The target surface covered by the binder combines a strand running from I8 to T12, a helical stretch from W39 to K53, and a helical patch from A80 to A88, along with nearby loops. The target is an orphan protein from Gammaproteobacteria, and the binder is an antibody Fv.

Target sequence: MTNENKVIYSMTWFQPEEWQKLKETVDDPTSLDDSYENWKKGAEQAIRDFREKGQTVQKISVKIDKLLAWCNTQGLKPDAKARAQYAAYLAQQKASK

Starting design: VH: QVQLVQSGAEVKKPGSSVKVSCKASGGSFSLNIFSWVRQAPGQGLEWMGWIIPLFGTPNYAQKFQGRVIITADESSNTAYMELNSLKSEDTAVYYCAKGKYKLLKYDIPDPERPLDIWGQGTMVTVSS VL: DIVLTQTPLSLPVSLGDQASISCRSSQSLLHSNGENYLHWYLQKPGQSPKLLIYKASNRASGVPDRFSGSGSGTDFTLKISRVEAEDLGVYFCSQQVSDPTITFGAGTKLELK

Co-folded model of the target and the binder:
Amino acid sequence: MTNENKVIYSMTWFQPEEWQKLKETVDDPTSLDDSYENWKKGAEQAIRDFREKGQTVQKISVKIDKLLAWCNTQGLKPDAKARAQYAAYLAQQKASK
Amino acid sequence: QVQLVQSGAEVKKPGSSVKVSCKASGGSFSLNIFSWVRQAPGQGLEWMGWIIPLFGTPNYAQKFQGRVIITADESSNTAYMELNSLKSEDTAVYYCAKGKYKLLKYDIPDPERPLDIWGQGTMVTVSS
Amino acid sequence: DIVLTQTPLSLPVSLGDQASISCRSSQSLLHSNGENYLHWYLQKPGQSPKLLIYKASNRASGVPDRFSGSGSGTDFTLKISRVEAEDLGVYFCSQQVSDPTITFGAGTKLELK
Repeated sequence: MTNENKVIYSMTWFQPEEWQKLKETVDDPTSLDDSYENWKKGAEQAIRDFREKGQTVQKISVKIDKLLAWCNTQGLKPDAKARAQYAAYLAQQKASK
Repeated sequence: QVQLVQSGAEVKKPGSSVKVSCKASGGSFSLNIFSWVRQAPGQGLEWMGWIIPLFGTPNYAQKFQGRVIITADESSNTAYMELNSLKSEDTAVYYCAKGKYKLLKYDIPDPERPLDIWGQGTMVTVSS
Repeated sequence: DIVLTQTPLSLPVSLGDQASISCRSSQSLLHSNGENYLHWYLQKPGQSPKLLIYKASNRASGVPDRFSGSGSGTDFTLKISRVEAEDLGVYFCSQQVSDPTITFGAGTKLELK
């Protein structure tokens, strides 16, 4: 496989300052690691796993206040599914510029 | 439960193009992986490519790169496969099939997905 | 690309027989997460393929327990403990460990003697 044929996955990426808000807004807070550092470590390992399969993962920074506003306009709960949809929306906005 | 309904059979001349549709009903369209797989008469299965509608970027088998265009339209819940520059050896039944796009802990996509739902197939006959 | 070699290509049986179908991969299908990404599909005459076994040994929903899958790495086996008429058709193995590529074996036709 060459890089020209790679599928680009968009992955929701959280900055440290958003971590407390994220834990307060998820539907299943016990599904997240108890620290930002543990989440980041797992997320970076997942990116390496995709890379081993020849795939590129695009990190899409998500601000929680904007996520919540977007979810309200879409009639969505701010769960993992909605967060992935929002990250994909942001990635498409960046690509169309 | 997702069901996949494909467009009807087509008869094409060499050098022309065909566009097959695959309409999904039930469940979330954008959270699936749609593959296109063809089967020539009496032959095995041949993967052509796939798309995740959420991301919009298709991936193609090297054999079909440059001849196939795979797209997804969320507004109609329909995936499409267009095959250009048709030859007689492109005569086949064309299947759309899907796997679940799962999210793991940490909002990380699950990379491994079997093709668990298949459309009924679309016969494309290429003859002069 | 990963090549999947199925044997036999044709398997004549009588109803009630035990059947065994082999799939060998040119490269390991063991993913870094410890799972083997080898799937089995059945295509009955005149029908679309249907998922039978996923990740080497897991039966898909609605698949009878007379079907079992086994193997790891490069060698995989599908067994049918007692063949019924509804089991006749072509069995395909498939791999997804080398994403984005999906490949299929050539198929094994299970047919009456």

Binder residues are marked heavy or light and numbered sequentially along each chain; unmarked residues belong to the target. All structures and outcomes here are computed predictions, with no experiment behind them.

Where does a design with heavy P109R in CDR-H3 and light D99N in CDR-L3 land relative to the start?

Result: Below it, by prediction. Neither design has a reliably modelled position on the target, so contacts cannot explain the drop. The start remains the current lead.

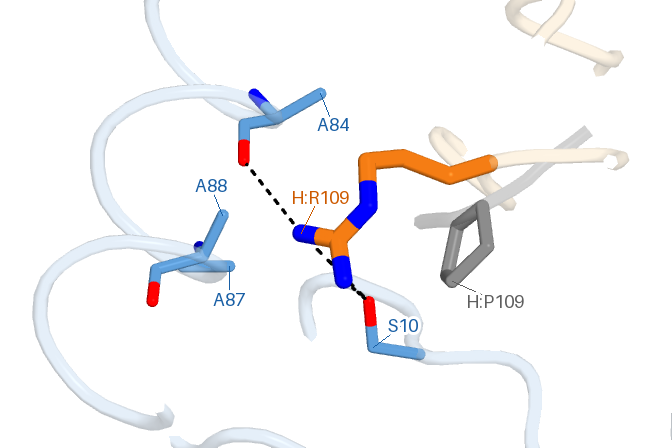
Heavy P109R near S10, A84, A87 and A88, with the old binder overlaid on the new pose, the old side chain gray, the new orange and target residues blue. Dashes in these pictures mark polar contacts in a single prediction; only those that persist from model to model count as bonds in the text.

At a best estimate, do heavy S30E in CDR-H1, heavy L103I and P109S in CDR-H3, and light P100A in CDR-L3 strengthen, weaken or preserve binding?

Result: They weaken it, by this estimate. The binder's placement stays uncertain, leaving no contacts to interpret, and all four replacements are dropped.

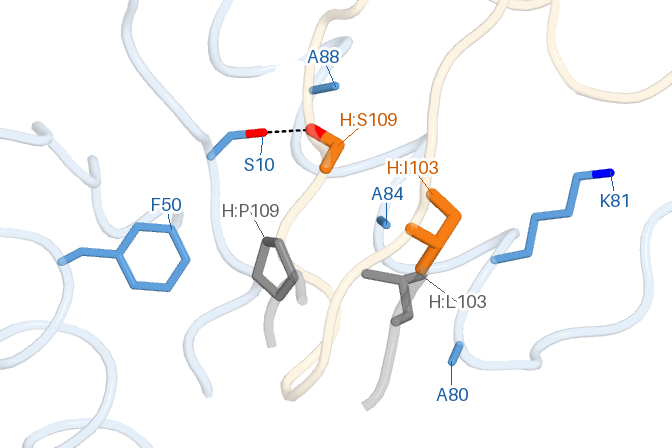
Heavy L103I and P109S near S10, F50, A80, K81 and A84.

Does heavy L31F, in CDR-H1, strengthen or weaken the complex?

Result: It greatly strengthens the predicted complex. A well-defined pose emerges, with heavy F31 lying against K81, A84 and Q85. A flat ring probably covers the alanine and the carbon stems of its neighbours better than leucine does. This design becomes the current lead.

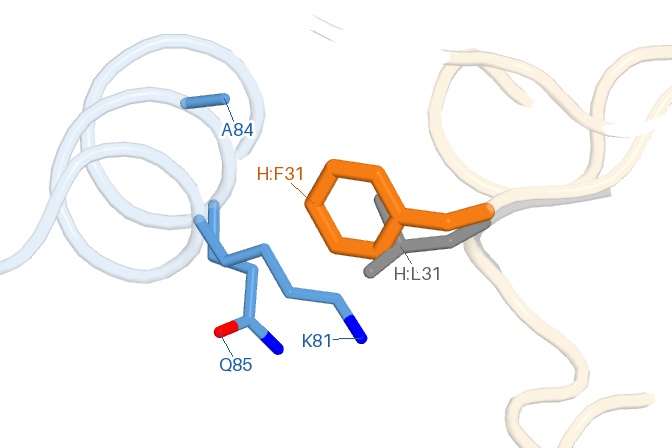
Heavy L31F beside K81, A84 and Q85.

Is a design with heavy Y106F in CDR-H3 and light D99Y going to bind worse?

Result: Yes, far worse in the prediction. Heavy Y106 contacts L32, D33 and W39, with a hydrogen bond to D33, while light D99 hydrogen-bonds to Y9 and rests against Q55. With both replaced, the pose becomes unreliable. Losing those polar links may matter, but neither replacement is isolated.

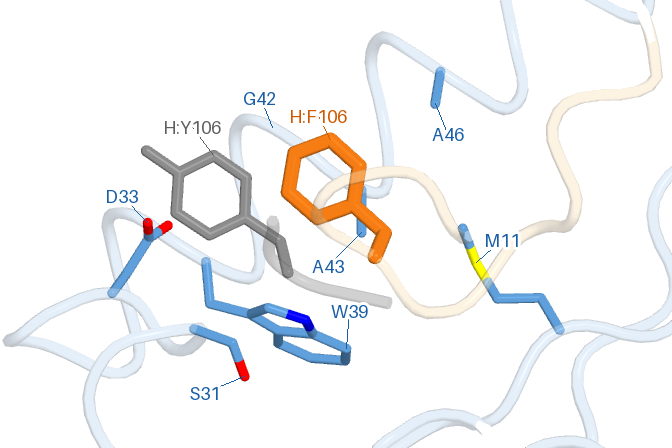
Heavy Y106F among M11, D33, W39, G42, A43 and A46.

Does the binder gain or lose affinity with light D99I alone?

Result: It loses a great deal of predicted affinity. The hydrogen bond to Y9 and contact with Q55 give way to a faint brush with K53. Light S98 picks up K53, but heavy-chain contacts with A84, S31 and A43 disappear. In this lead, the aspartate's bond to Y9 may help hold the wider interface in place.

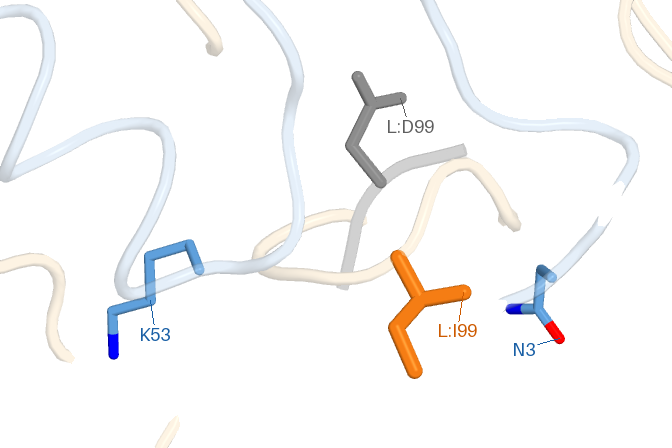
Light D99I near N3 and K53, with the old binder overlaid on the new pose.

Where does heavy L54W, in CDR-H2, land relative to the current lead?

Result: Far below it, as modelled. Leucine sits against Q85 and A88, whereas tryptophan keeps only A88, and a new contact between heavy I108 and F50 does not compensate. The large, rigid ring may fit poorly against this helix.

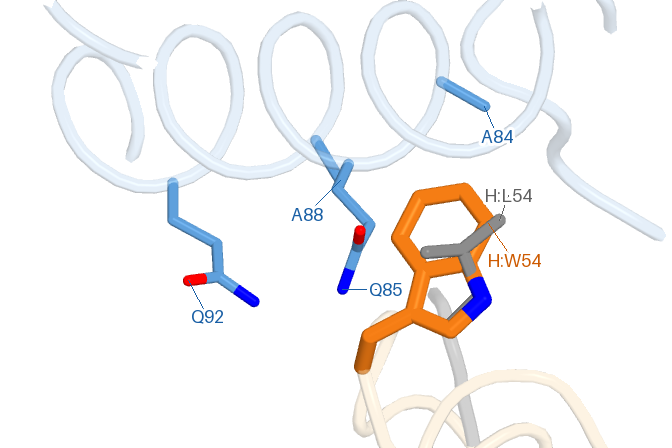
Heavy L54W beside A84, Q85, A88 and Q92.

Would you expect heavy I108Y and R113I in CDR-H3, light S32H in CDR-L1 and light D99K to strengthen, weaken or preserve binding?

Result: They weaken it sharply, by this estimate. In the current lead, heavy I108 nestles against M11, G42, A43 and A46, heavy R113 and light D99 hydrogen-bond to Y9, and light S32 bonds to D49. The new design has no dependable pose. Crowding or lost hydrogen bonds could each be responsible.

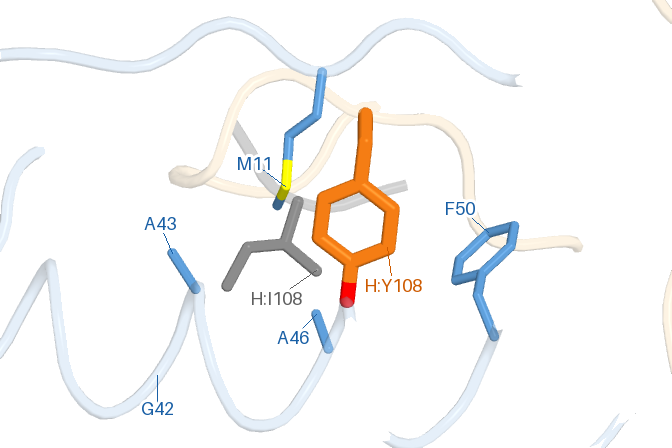
Heavy I108Y among M11, G42, A43, A46 and F50.

Do heavy F55Y in CDR-H2, heavy I108L and P109V, and light S98D in CDR-L3 strengthen or weaken the complex?

Result: They strengthen it in the model. Heavy Y55 keeps the ring's contacts with Y9 and S10 and adds A88. Heavy L108 keeps M11 but trades G42, A43 and A46 for F50, and heavy Y106 now covers those small residues. Heavy V109 only grazes F50, where the proline rested, and light D98, like the serine, makes no lasting contact.

Elsewhere, heavy Y101 and L103 engage K81 and heavy L104 reaches F50, while some contacts with V7, Y9 and A84 lapse. CDR-H3 seems better seated, though no single replacement can take credit. All four enter the current lead.

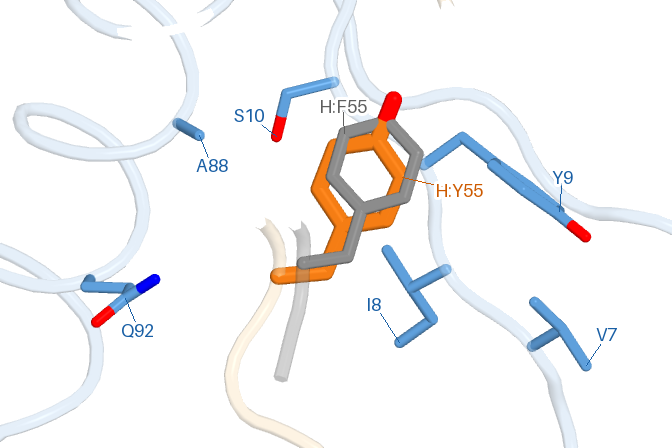
Heavy F55Y beside V7, I8, Y9, S10 and A88.

Will a design with heavy F31H, the CDR-H3 replacements heavy Y101G and D107G, and light D99N bind worse?

Result: Yes, worse, by prediction. Heavy H31 keeps K81 but loses Q85. The glycines remove heavy Y101's hydrogen bond to K81, along with heavy D107's bond to T12 and salt bridge to R83. Light N99 settles against Q55. Lost polar anchors and a floppier loop are plausible causes.

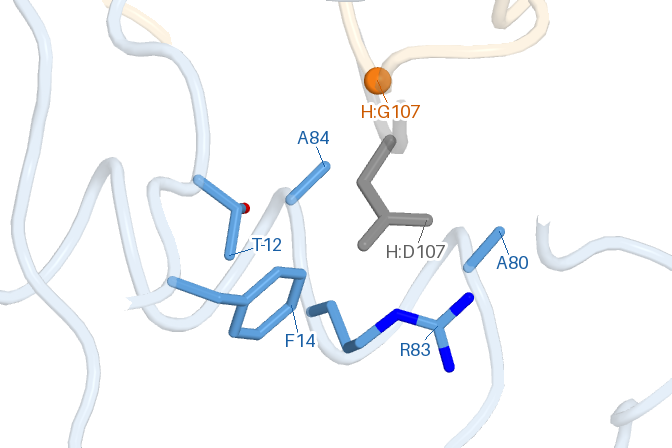
Heavy D107G near T12, A80, R83 and A84.

Does light P100D gain or lose affinity for the target?

Result: Neither; predicted affinity is about unchanged. Proline's contact with N5 is exchanged for a salt bridge to K6, but hydrogen bonds from heavy Y101 to K81 and heavy R113 to Y9 vanish. The gains and losses may cancel, and the proline stays.

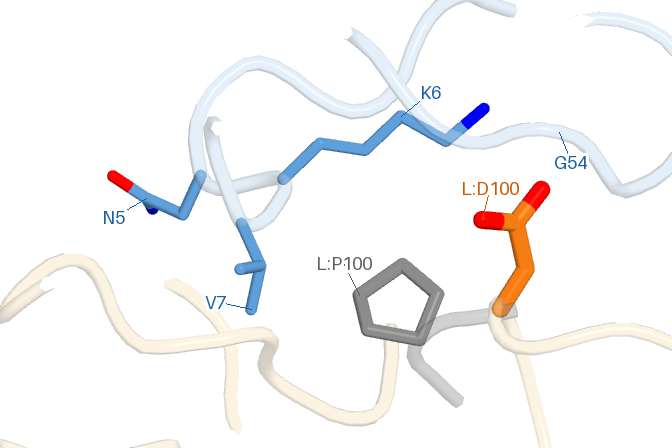
Light P100D near N5, K6 and V7.

Where does a design with heavy G56Y in CDR-H2 and light T101L in CDR-L3 land against the current lead?

Result: On par, as computed. Heavy position 56 only skims Q92 before and after, and light position 101 has no consistent partner either way. Both seem peripheral, and neither replacement is kept.

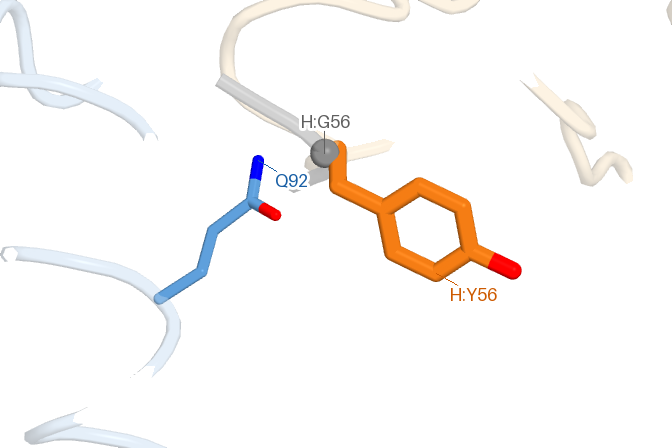
Heavy G56Y near Q92.

What is your best estimate for heavy F31L, Y106P and D110E with light Y37W: stronger, weaker or preserved binding?

Result: Much weaker, by this estimate. The binder can no longer be placed reliably. The replacements remove the heavy F31 ring from K81 and Q85, and the heavy Y106 ring from M11, W39, G42, A43 and A46. They also alter heavy D110 in CDR-H3, which salt-bridges to K53, and light Y37 in CDR-L1, which grazes it. The lost rings are likely suspects, and proline may also distort the loop.

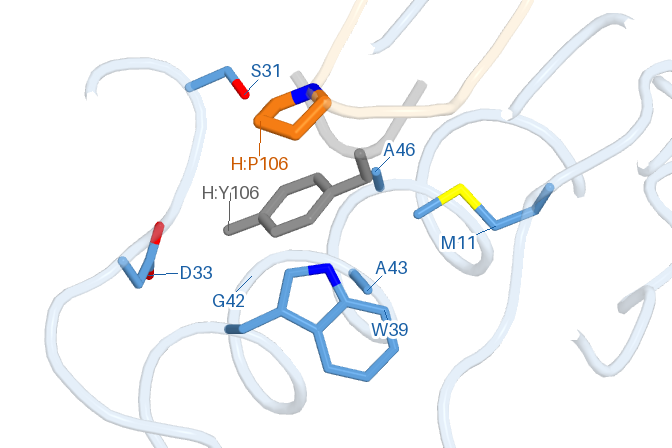
Heavy Y106P among M11, W39, G42, A43 and A46.

Do heavy F31E and L108I strengthen or weaken the complex?

Result: They weaken the modelled complex severely. Heavy E31 gains a salt bridge to K81 but loses Q85, while heavy I108 keeps M11 and F50 and adds Y9. The hydrogen bonds from heavy Y101 to K81 and heavy R113 to Y9 disappear. An exposed charge pair may be a poor substitute for ring packing, although the isoleucine could share the blame.

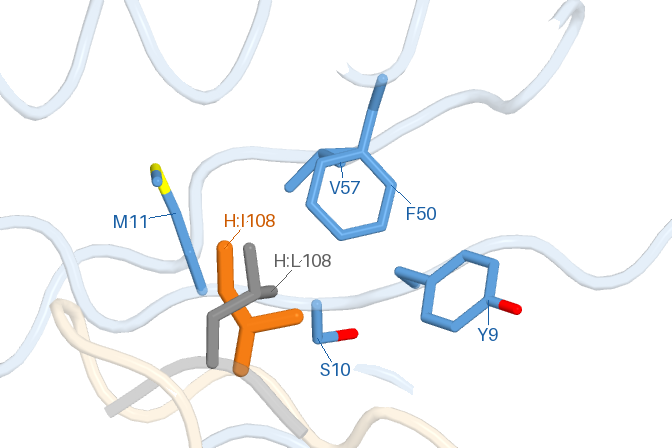
Heavy L108I among Y9, M11, F50 and V57.

Is a design with heavy L108F and D110W going to bind worse?

Result: No, it is predicted to bind about equally. Heavy F108 keeps M11 and F50 and adds Y9 and V57. Heavy W110 meets Y9 and Q55 but gives up F50 and the K53 salt bridge, and heavy D107 loses its bond to T12. Extra nonpolar contact may just offset the polar losses. The current lead stands.

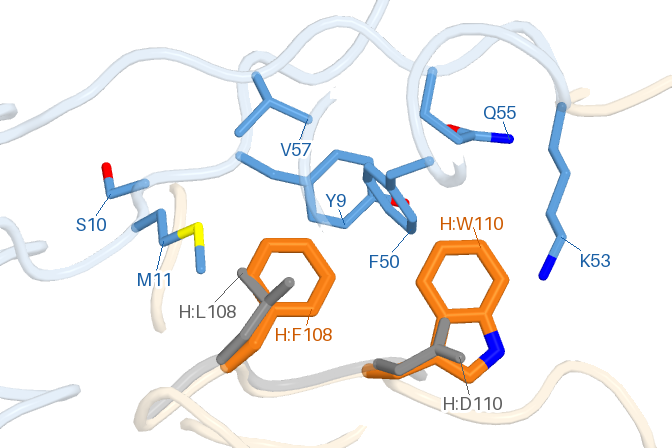
Heavy L108F and D110W among Y9, M11, F50, K53, Q55 and V57.

Does the binder gain or lose affinity with heavy S30I and light D99I?

Result: It gains predicted affinity. Heavy I30 reaches Q85, where serine had no stable partner, and light I99 lies against K53 and Q55, which aspartate only brushed. CDR-H2 adds contacts with K6, I8 and A84, while heavy F31 and L54 release Q85 and a backbone hydrogen bond to Q92 goes.

Light D99I was costly earlier, but in this background the aspartate already lacks its bond to Y9, so there may be less to lose. The two replacements cannot be credited separately, and both are kept.

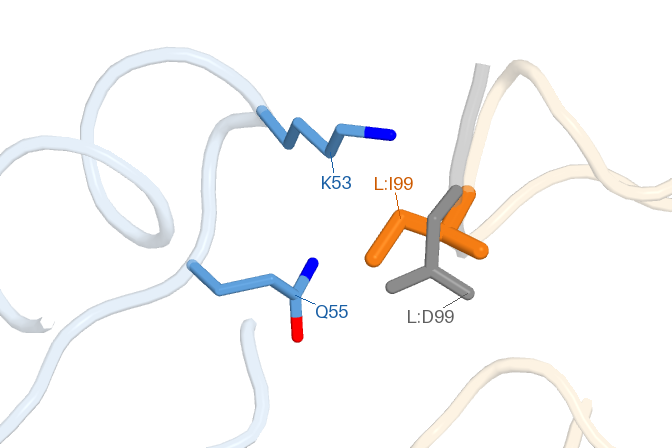
Light D99I beside K53 and Q55, with the old binder overlaid on the new pose.

This last design is the best overall, with a confidently modelled interface and far better predicted binding than the start. It carries heavy S30I, L31F, F55Y, I108L and P109V, plus light S98D and D99I.

Final design: VH: QVQLVQSGAEVKKPGSSVKVSCKASGGSFIFNIFSWVRQAPGQGLEWMGWIIPLYGTPNYAQKFQGRVIITADESSNTAYMELNSLKSEDTAVYYCAKGKYKLLKYDLVDPERPLDIWGQGTMVTVSS VL: DIVLTQTPLSLPVSLGDQASISCRSSQSLLHSNGENYLHWYLQKPGQSPKLLIYKASNRASGVPDRFSGSGSGTDFTLKISRVEAEDLGVYFCSQQVDIPTITFGAGTKLELK

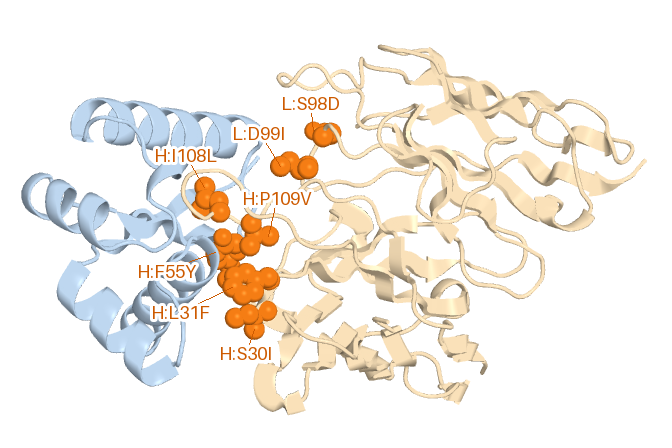
The final complex, with the target pale blue, the binder pale orange and side chains that differ from the start as orange spheres.

The predictions favor an interface carried mainly by the heavy chain. The clearest preferences are against the K81 to A88 helical patch: phenylalanine at heavy 31, and leucine over tryptophan at heavy 54. Contacts and grouped replacements also support isoleucine at heavy 30 against Q85, tyrosine at heavy 55 along the strand, tyrosine at heavy 106 over W39 to A46, and a hydrophobic residue such as leucine at heavy 108 against M11 and F50.

Polar partners surround this packing: heavy D107 for T12 and R83, heavy Y101 for K81, heavy K105 for D33, and heavy E112 for K53. Light 99 depends on context, with aspartate favored while it bonds to Y9 and isoleucine suitable when it can lie against K53 and Q55. The predictions argue against extra bulk at heavy 54 and, less directly, against polar residues at heavy 31 or glycine and proline in place of the CDR-H3 anchors. A new salt bridge or added contact offers little predicted benefit when existing hydrogen bonds are lost in exchange.